An aspartate lodged among the hydrophobic side chains of a helix distinguished this site on a META domain-containing protein from Tateyamaria. The binder was an antibody Fv. Every structure and every change in binding described here came from computation, and none from measurement.

Target sequence: MIRSAAALLIGCGTLCQADGAATSWQLIELSGTAFSASATLTIGEDGQITGRAPCNRYAARLLNGGTAFEVGPIMATKMACPDLVAETVFFDILAEVANSETRDGFLILHAATGAEMVFKPAE

Starting antibody: VH: QVQLQESGPGLVQPSQSLSITCTVSGFSLTLYWIHWVRQSPGKGLEWLGVIASGGRTLYNAAFISRLSISKDNSKSQVFFKMNSLQTNDTAIYFCVRSDVLNFMTEYWGQGTLVTVSA VL: DVLMTQTPLSLPVSLGDQASISCRSSQTDYYEDFLNNVEWYLQKPGQSPKLLIYKASNRFSGVPDRFSGSGSGTDFTLKISRVEAADLGVYYCFQPYRVPFTFGGGTKLEIK

Structure prediction before any mutation:
């Protein structure tokens, strides 16, 4: 019954620390192209990745944290929606991510293929 | 040197199943999507489905109850199976590579003619 | 389903003419960044379709600059500034942004 108190703590560091809170991110670009469909990524302290893709909820394990950012098998619900193409692209790239960096408050994930995912902090 | 080649049965009887193998070379199936498209005089070009690089599939709802797409990355092969063929399924069937990151569907196989005749 | 309507169905020309082919989609996509990417193909007799234009206006590698694509939203145009014999065949537009992906009905470019 204390969900409201954690929401008052602002800043990525504060939000990441409160009540085992995870750093949450929203995808805004894929390889220089704006991503208008909704996709989020939350990194838990235990190395669990969760989020909402354009059509489905998903989860995966982060196999190597820090700058070496390797995502394990992605499990997702199986809802159909108009954004299945965007979702399929999101999962394909996320599965190939190898490195991460933080720059100017953005999270940038680099796939081994050369593709790049740019996230802003989630609200 | 990108190549895609379909290998299919040529002739199929009504109510039977169709299996086509697309063999690719010059690229890895782990990096590209493979679509299936058919062409017929009555319906023109019809998109049937796609298998994404990670193995997820998207299907045309008109075919989803009888169509299955799978692949073997190590053999560079994509498999197309369609059940319960009728005479109006007579068409040239193509496998097609797309580069989804660059938003282009750029290389087609030669196509294989499938005739459904009693 | 997104219906792609091409006009004209047949386009008779003389060599050296300018040709213009229209493609209209039945709807604008809701999320445009992957989804408003019309492609144009030429299919010559006995051959597979060949990509000419992607993302509405980008020429594919090796495509001559006499081919140009334009448009956005629901209205797309392919132009050929000076038709050559190698340009004869059937042209298709294609939308790869909403499942099921759909082709236009084709435009046959042919000699008068």
């Amino acid at each position: 019954m204390i969900r409201s108190a954690a929401a008052l703590l602002i800043g990525c560091g504060t939000l990441c620390q409160a009540d085992g809170a995870a750093t949450s991110w929203q995808l805004i670009e894929l390889s220089g192209t704006a991503f208008s469909a909704s996709a989020t990524l939350t990194i838990g302290e235990d190395g669990q990745i969760t989020g909402r893709a354009p059509c489905n909820r998903y989860a995966a394990r982060l196999l190597n944290g820090g700058t070496a950012f390797e995502v394990g098998p992605i499990m997702a619900t199986k809802m159909a929606c108009p954004d299945l193409v965007a979702e399929t692209v999101f999962f394909d790239i996320l599965a190939e991510v190898a490195n991460s960096e933080t720059r100017d408050g953005f999270l940038i994930l680099h796939a081994a293929t050369g593709a790049e995912m740019v996230f802003k902090p989630a609200e | 040197q990108v190549q895609l080649q379909e290998s299919g049965p040529g002739l199929v009887q009504p109510s039977q199943s169709l299996s086509i193998t697309c063999t690719v070379s010059g690229f890895s199936l782990t990096l590209y999507w493979i679509h299936w498209v058919r062409q017929s005089p009555g319906k023109g070009l019809e998109w049937l489905g796609v298998i994404a690089s990670g193995g997820r599939t998207l299907y045309n709802a008109a075919f989803i109850s009888r169509l299955s797409i799978s692949k073997d990355n190590s053999k560079s092969q994509v498999f197309f199976k369609m059940n319960s063929l009728q005479t109006n399924d007579t068409a040239i069937y193509f496998c097609v590579r797309s580069d989804v990151l660059n938003f282009m569907t750029e290389y087609w196989g030669q196509g294989t003619l499938v005739t459904v005749s009693a | 389903d997104v219906l792609m309507t091409q006009t004209p169905l047949s386009l008779p020309v003389s060599l050296g003419d300018q040709a213009s082919i229209s493609c209209r989609s039945s709807q604008t996509d809701y999320y445009e960044d992957f989804l408003n990417n019309v492609e144009w193909y030429l299919q010559k007799p006995g051959q597979s379709p060949k990509l000419l234009i992607y993302k509405a206006s980008n020429r594919f590698s090796g495509v001559p600059d006499r081919f140009s694509g334009s448009g956005s939203g629901t209205d797309f145009t392919l132009k050929i500034s000076r038709v050559e014999a190698a340009d004869l065949g059937v042209y298709y537009c294609f939308q790869p942004y909403r499942v099921p992906f759909t082709f236009g009905g084709g435009t046959k470019l042919e000699i008068k």

Heavy- and light-chain residues carry the prefixes H: and L:, numbered sequentially along each chain; target residues have no prefix. The aspartate, Asp92, initially formed hydrogen bonds with H:Trp33, H:Ser53 and H:Gly54, while neighbouring Leu84, Val85, Thr88 and Val89 offered a largely nonpolar surface. Each mutant was compared with the baseline, the best design so far, and was retained only if it improved on it.

The first mutant had methionine in place of H:Leu58, which lay against Leu84 and Val85, and isoleucine in place of H:Val100, which touched Val89. The pair appeared to leave predicted affinity higher, and became the baseline. Methionine additionally reached Thr88, and isoleucine kept Val89. Fuller coverage of the helix may have helped, though neither mutation was tested alone.

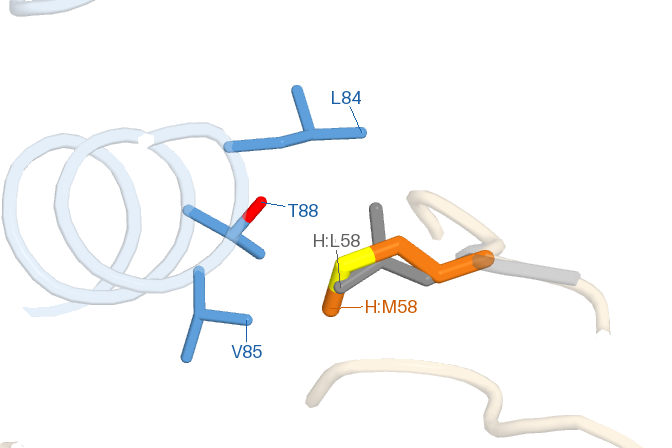
Methionine in place of H:Leu58 beside Leu84, Val85 and Thr88, with the old side chain gray, the new orange and target residues blue. Here and below, any dashes link polar atoms that lie close in one sampled model; only those that persist from model to model count as bonds in the text.

Next came isoleucine in place of noncontacting H:Met104, tyrosine in place of L:Leu35, which touched Ala86, and asparagine in place of L:Asp33. That CDR-L1 aspartate rested on Ala34 and Phe35 and hydrogen-bonded to the Ser36 backbone. The computed outcome was strongly negative for binding. No reliable pose emerged, leaving the cause unresolved.

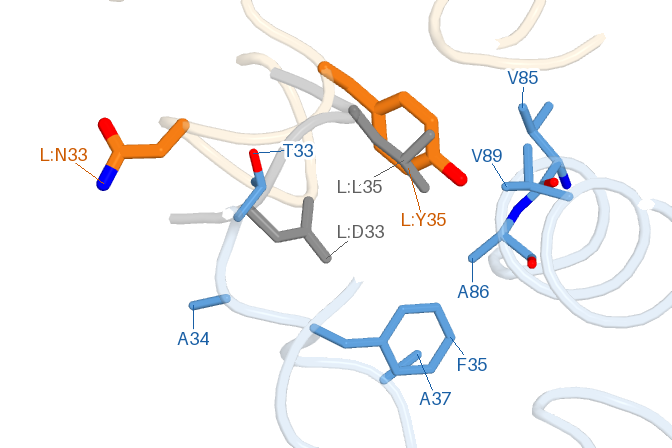
L:Tyr35 and L:Asn33, with Ala34, Phe35 and Ala86.

In CDR-H2, leucine was put in place of H:Arg56, which lay on Phe91, and tryptophan in place of H:Met58, which covered Leu84, Val85 and Thr88. Under these mutations, predicted affinity went down sharply. The complex could not be modelled with confidence; a rigid indole may have fitted poorly where flexible methionine had sat.

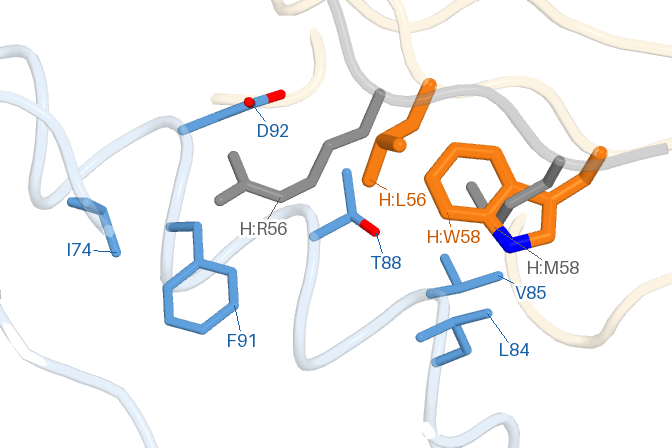
H:Trp58 and H:Leu56, with Leu84, Thr88 and Phe91.

Isoleucine in place of H:Ser53, a hydrogen-bond partner of Asp92, was paired with phenylalanine in place of L:Leu35, beside Ala86. For this mutant, predicted affinity stayed level, and the baseline stood. Isoleucine kept the backbone bond to Asp92 and packed against it, while phenylalanine met Val85. The serine hydroxyl seemed dispensable.

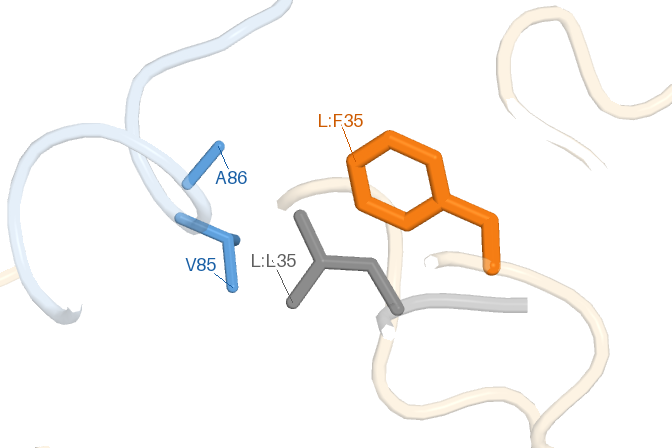
L:Phe35, with Val85 and Ala86.

Asparagine in place of L:Asp33, the Ser36 partner, returned with valine in place of L:Phe34, whose ring touched Leu30, Thr33, Phe35 and Val89. Swapped into the baseline, they greatly impaired modelled binding. Asparagine only grazed Ser36, and valine, probably too short to span the ring's partners, made no lasting contact.

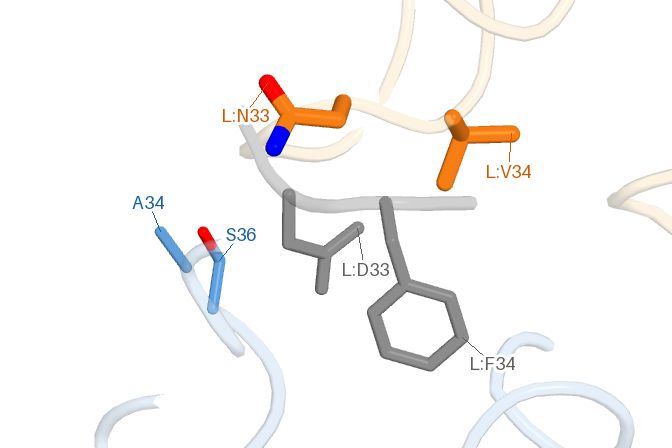
L:Val34 and L:Asn33 near Ala34 and Ser36, with the old binder superimposed on the new pose.

The same two contact residues were changed again, with lysine in place of L:Asp33 and isoleucine in place of L:Phe34. This seemed to leave predicted affinity far lower. The pose was uncertain, but losing both a hydrogen-bond acceptor and a broad ring could have loosened the loop's hold.

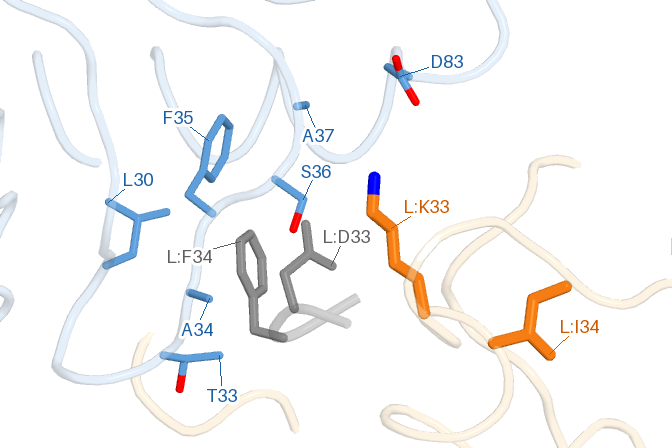
L:Lys33 and L:Ile34 superimposed on the earlier pose, with Leu30, Phe35 and Ser36.

Another mutant combined lysine in place of H:Gly54, whose backbone bonded to Asp92, with leucine in place of L:Asp33, beside Ser36. The computed result was negative for binding. Lysine formed a salt bridge with Glu96, and leucine met Leu30, Thr33 and Phe35. These gains apparently did not repay the hydrogen bonds lost at Asp92 and Ser36.

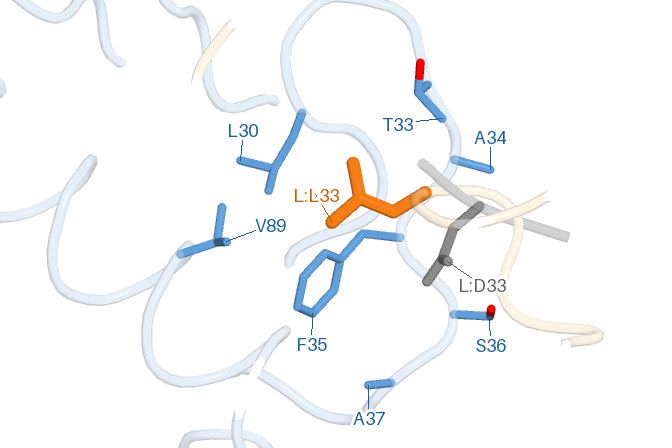
L:Leu33, with Leu30, Thr33, Phe35 and Ser36.

Valine in place of H:Ile100, on Val89, accompanied aspartate in place of noncontacting H:Glu106 and leucine in place of L:Glu32, which brushed Ser36. With these, predicted affinity went down steeply. Valine still touched Val89 and leucine found Phe35 and Ala86, but L:Asp33 lost its hydrogen bond and L:Phe34 lost Leu30 and Phe35. The leucine may have displaced its neighbours.

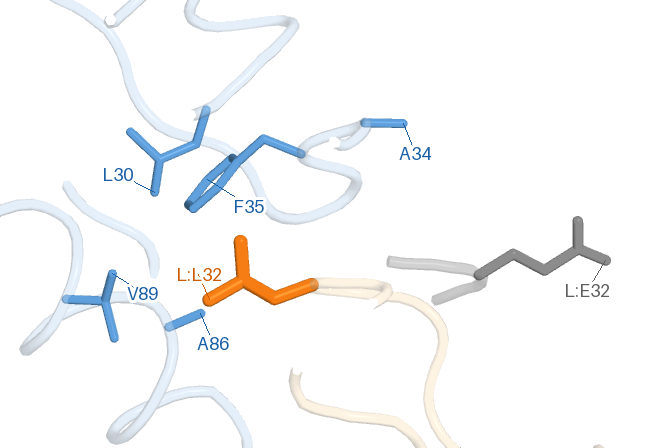
L:Leu32 near Phe35 and Ala86, with the old binder superimposed on the new pose.

Methionine was put in place of H:Arg56, on Phe91, and leucine in place of L:Tyr97, which barely reached Val85. Predicted affinity for this mutant fell far below the baseline. Methionine lay on Leu84 and Thr88 instead, while leucine remained marginal. Both replacements of the arginine had fared badly, suggesting that its long, charged side chain suited this spot, although neither came alone.

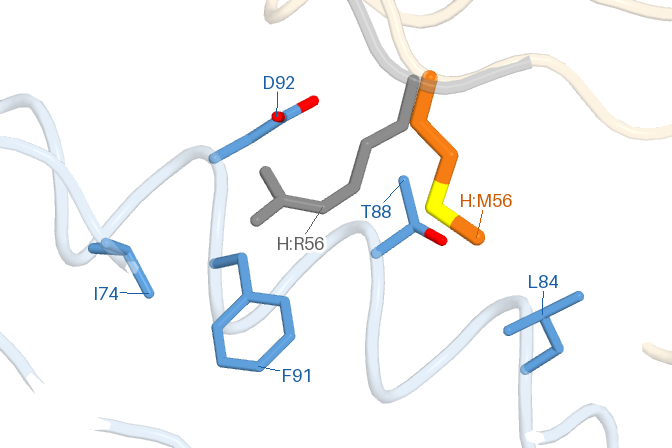
H:Met56, with Leu84, Thr88 and Phe91.

Glutamate in place of H:Leu101, which touched Thr113 and Ala115, joined phenylalanine in place of L:Tyr31 and leucine in place of L:Asp33. The tyrosine had lain on Ser36 and Ala37 and bonded to Asp83; the aspartate had held the Ser36 backbone. Together they severely impaired predicted binding. No dependable pose resulted, so the contacts offered no explanation.

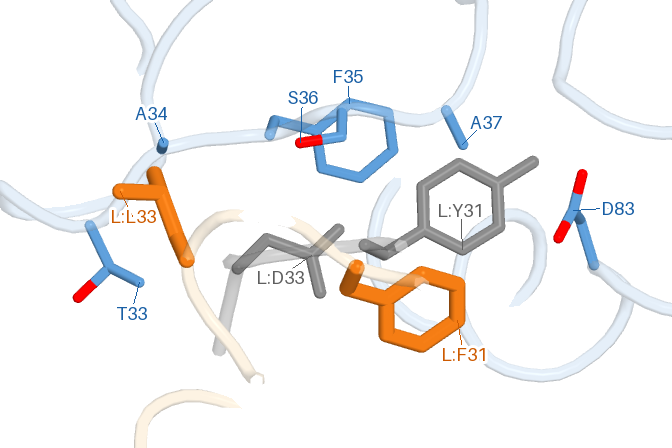
L:Phe31 and L:Leu33 superimposed on the earlier pose, with Ser36, Ala37 and Asp83.

Leucine in place of H:Thr30, which skimmed Glu96, came with serine in place of L:Asp33, on Ala34, Phe35 and Ser36. Predicted affinity appeared much lower. Leucine made no stable contact, and serine retained only Phe35. Every replacement of L:Asp33 had accompanied a loss, implicating its carboxylate, which is well suited to accepting a backbone hydrogen bond.

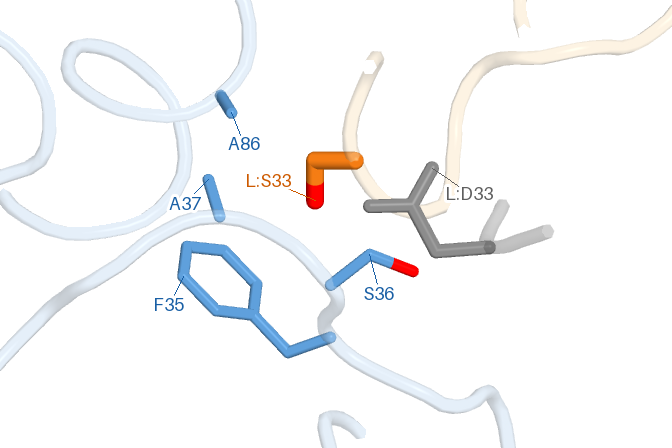
L:Ser33 near Phe35 and Ser36, with the old binder superimposed on the new pose.

Aspartate was then put in place of L:Tyr31, the partner of Ser36, Ala37 and Asp83, and tyrosine in place of L:Arg98, which touched Pro82 and bonded to its backbone. The computed outcome was positive for binding, and this mutant became the baseline. The new aspartate left the interface, while the new tyrosine lay against Pro82, a common pairing of rings. Unchanged L:Tyr97 now hydrogen-bonded to Asp83 and packed against it and Val85, so the benefit may have been indirect.

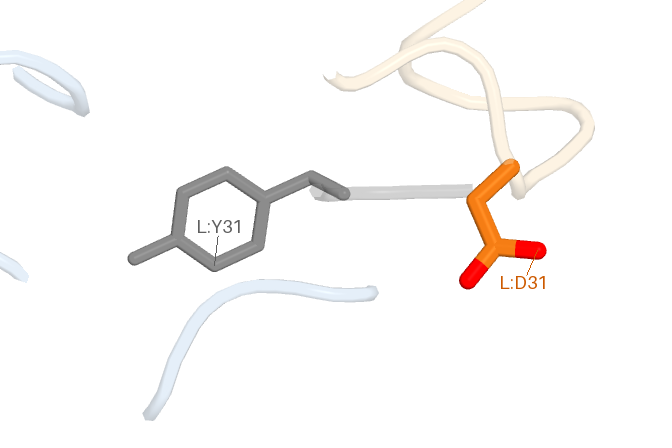
Aspartate in place of L:Tyr31, with the old binder superimposed on the new pose and no target residue near enough to draw.

Arginine in place of H:Leu31, which grazed Thr113, was combined with isoleucine in place of H:Ser53, bonded to Asp92, and leucine in place of noncontacting L:Asn37. Under these mutations, predicted affinity went up, and all were carried forward. Arginine settled on Thr113, isoleucine again packed on Asp92 while keeping the backbone bond, and L:Tyr30 gained Pro82; the leucine touched nothing. Added packing at the site's edges was a plausible cause, but no single mutation could be credited.

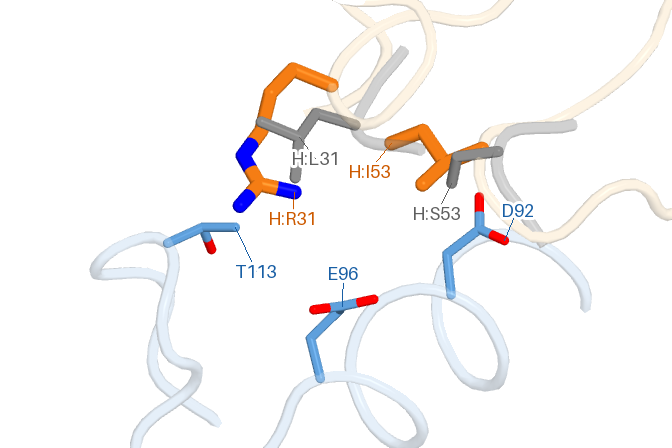
H:Ile53 and H:Arg31, with Asp92, Glu96 and Thr113.

Isoleucine in place of L:Phe34, by now only brushing Ser36, Ala37 and Asp83, was paired with phenylalanine in place of L:Tyr97, which bonded to Asp83 and covered Val85 and Ala86. For this mutant, modelled affinity fell sharply. Isoleucine made no contact, phenylalanine kept only Val85, and H:Phe103 slipped off Val85. The missing hydroxyl had probably anchored the ring at Asp83.

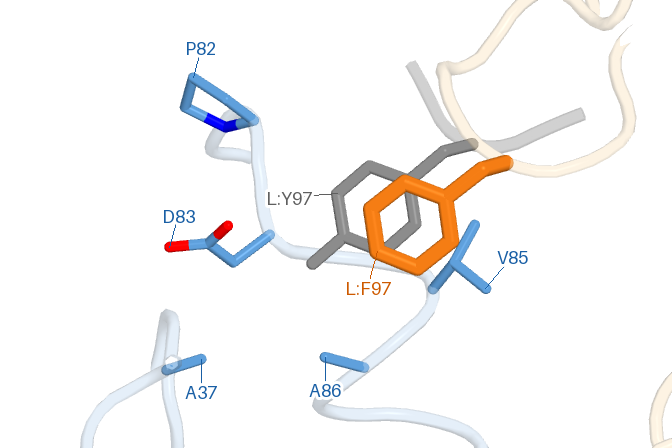
L:Phe97, with Asp83, Val85 and Ala86.

Tyrosine in place of L:Asp31 and leucine in place of L:Glu32, both away from the target, joined leucine in place of L:Tyr97, the Asp83 partner. Introduced into the baseline, they greatly weakened predicted binding. The pose shifted, with L:Leu32 skimming Ser36 and L:Leu97 skimming Val85. The restored L:Tyr31 did not regain Asp83, so it apparently could not substitute for the lost bond.

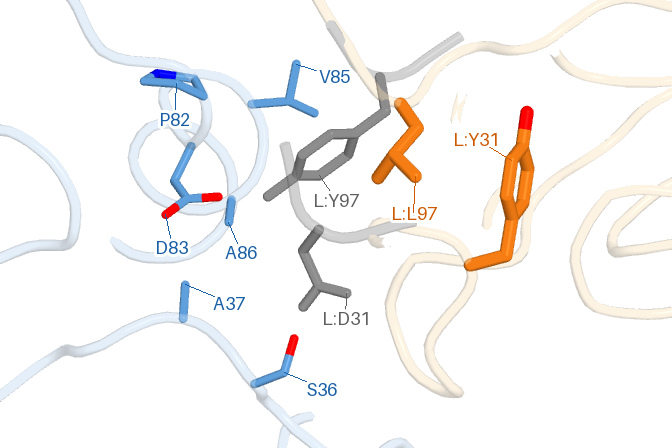
L:Leu97 and L:Tyr31, with Ser36, Asp83 and Val85.

In CDR-L3, alanine was put in place of L:Tyr97, on Asp83, Val85 and Ala86, and histidine in place of L:Tyr98, on Pro82. They seemed to leave predicted affinity far lower. Histidine bonded to the Pro82 backbone, but alanine scarcely reached Val85, the pose moved, and H:Arg56 lost a hydrogen bond to the Ile74 backbone. A methyl group presumably could not fill the tyrosine's space.

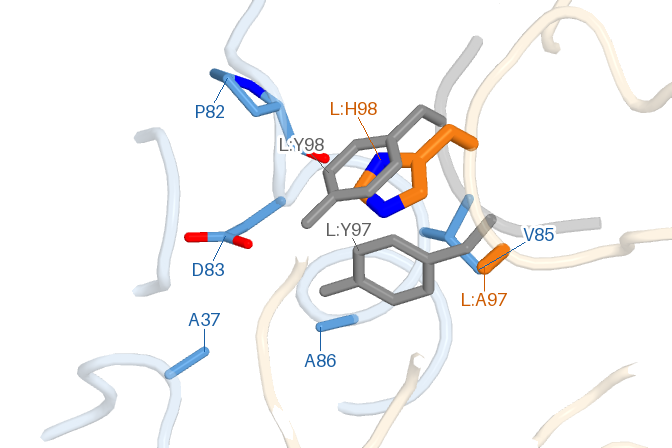
L:Ala97 and L:His98, with Pro82, Asp83 and Val85.

Valine in place of noncontacting L:Asp31 accompanied tryptophan in place of L:Tyr97, the residue bonded to Asp83. Computed against the baseline, the outcome was strongly negative for binding. Valine touched Ser36 and tryptophan covered Val85, Ala86 and Val89, but the bonds to Asp83 and Ile74 vanished, as did L:Tyr98's contact with Pro82. Aromatic bulk appeared to be no replacement for a well-placed hydroxyl.

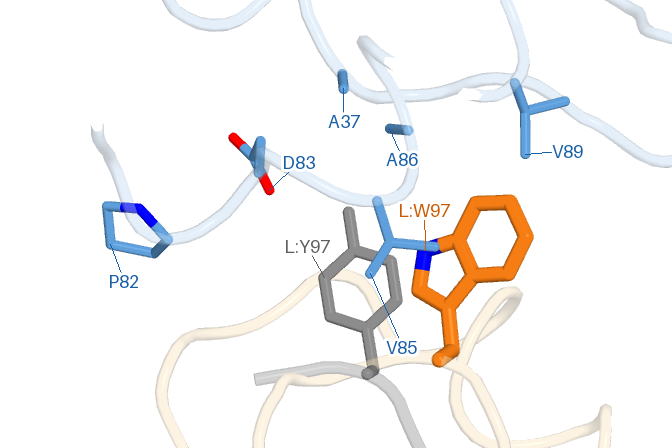
L:Trp97, with Asp83, Val85, Ala86 and Val89.

The best design was thus the mutant that added H:Arg31, H:Ile53 and L:Leu37 to the earlier H:Met58, H:Ile100, L:Asp31 and L:Tyr98. Its interface was confidently modelled, and its predicted binding far exceeded that of the starting antibody.

Final antibody: VH: QVQLQESGPGLVQPSQSLSITCTVSGFSLTRYWIHWVRQSPGKGLEWLGVIAIGGRTMYNAAFISRLSISKDNSKSQVFFKMNSLQTNDTAIYFCVRSDILNFMTEYWGQGTLVTVSA VL: DVLMTQTPLSLPVSLGDQASISCRSSQTDYDEDFLNLVEWYLQKPGQSPKLLIYKASNRFSGVPDRFSGSGSGTDFTLKISRVEAADLGVYYCFQPYYVPFTFGGGTKLEIK

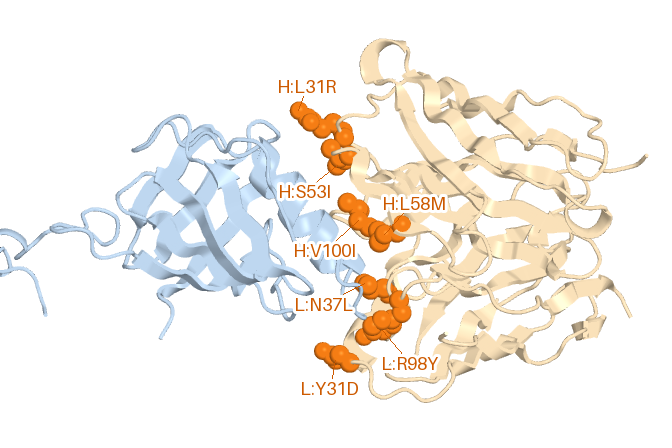
The final complex, with the target pale blue, the binder pale orange and side chains differing from the start as orange spheres.

Overall, the predictions favored nonpolar coverage of the helix, with hydrogen bonds to an aspartate at either side. Asp92 was held by H:Trp33 and the backbone at H:53 and H:54, and Asp83 by the tyrosine at L:97. Between them, Leu84, Val85, Thr88 and Val89 suited flexible methionine at H:58, a branched side chain at H:100, and rings at H:33, H:103 and L:101. At the edges, Pro82 accommodated tyrosines, Ile93 the leucine at H:101, and Phe91 and the Ile74 backbone the arginine at H:56.

The predictions disfavored replacing L:Tyr97 or H:Arg56, and giving up the hydrogen bonds to Asp83 or Ser36 for mere packing. Mutants lacking L:Asp33 or L:Phe34 also consistently lost ground, although neither residue was a firm contact in the final model. Because mutations always came in groups, these preferences remained inferences.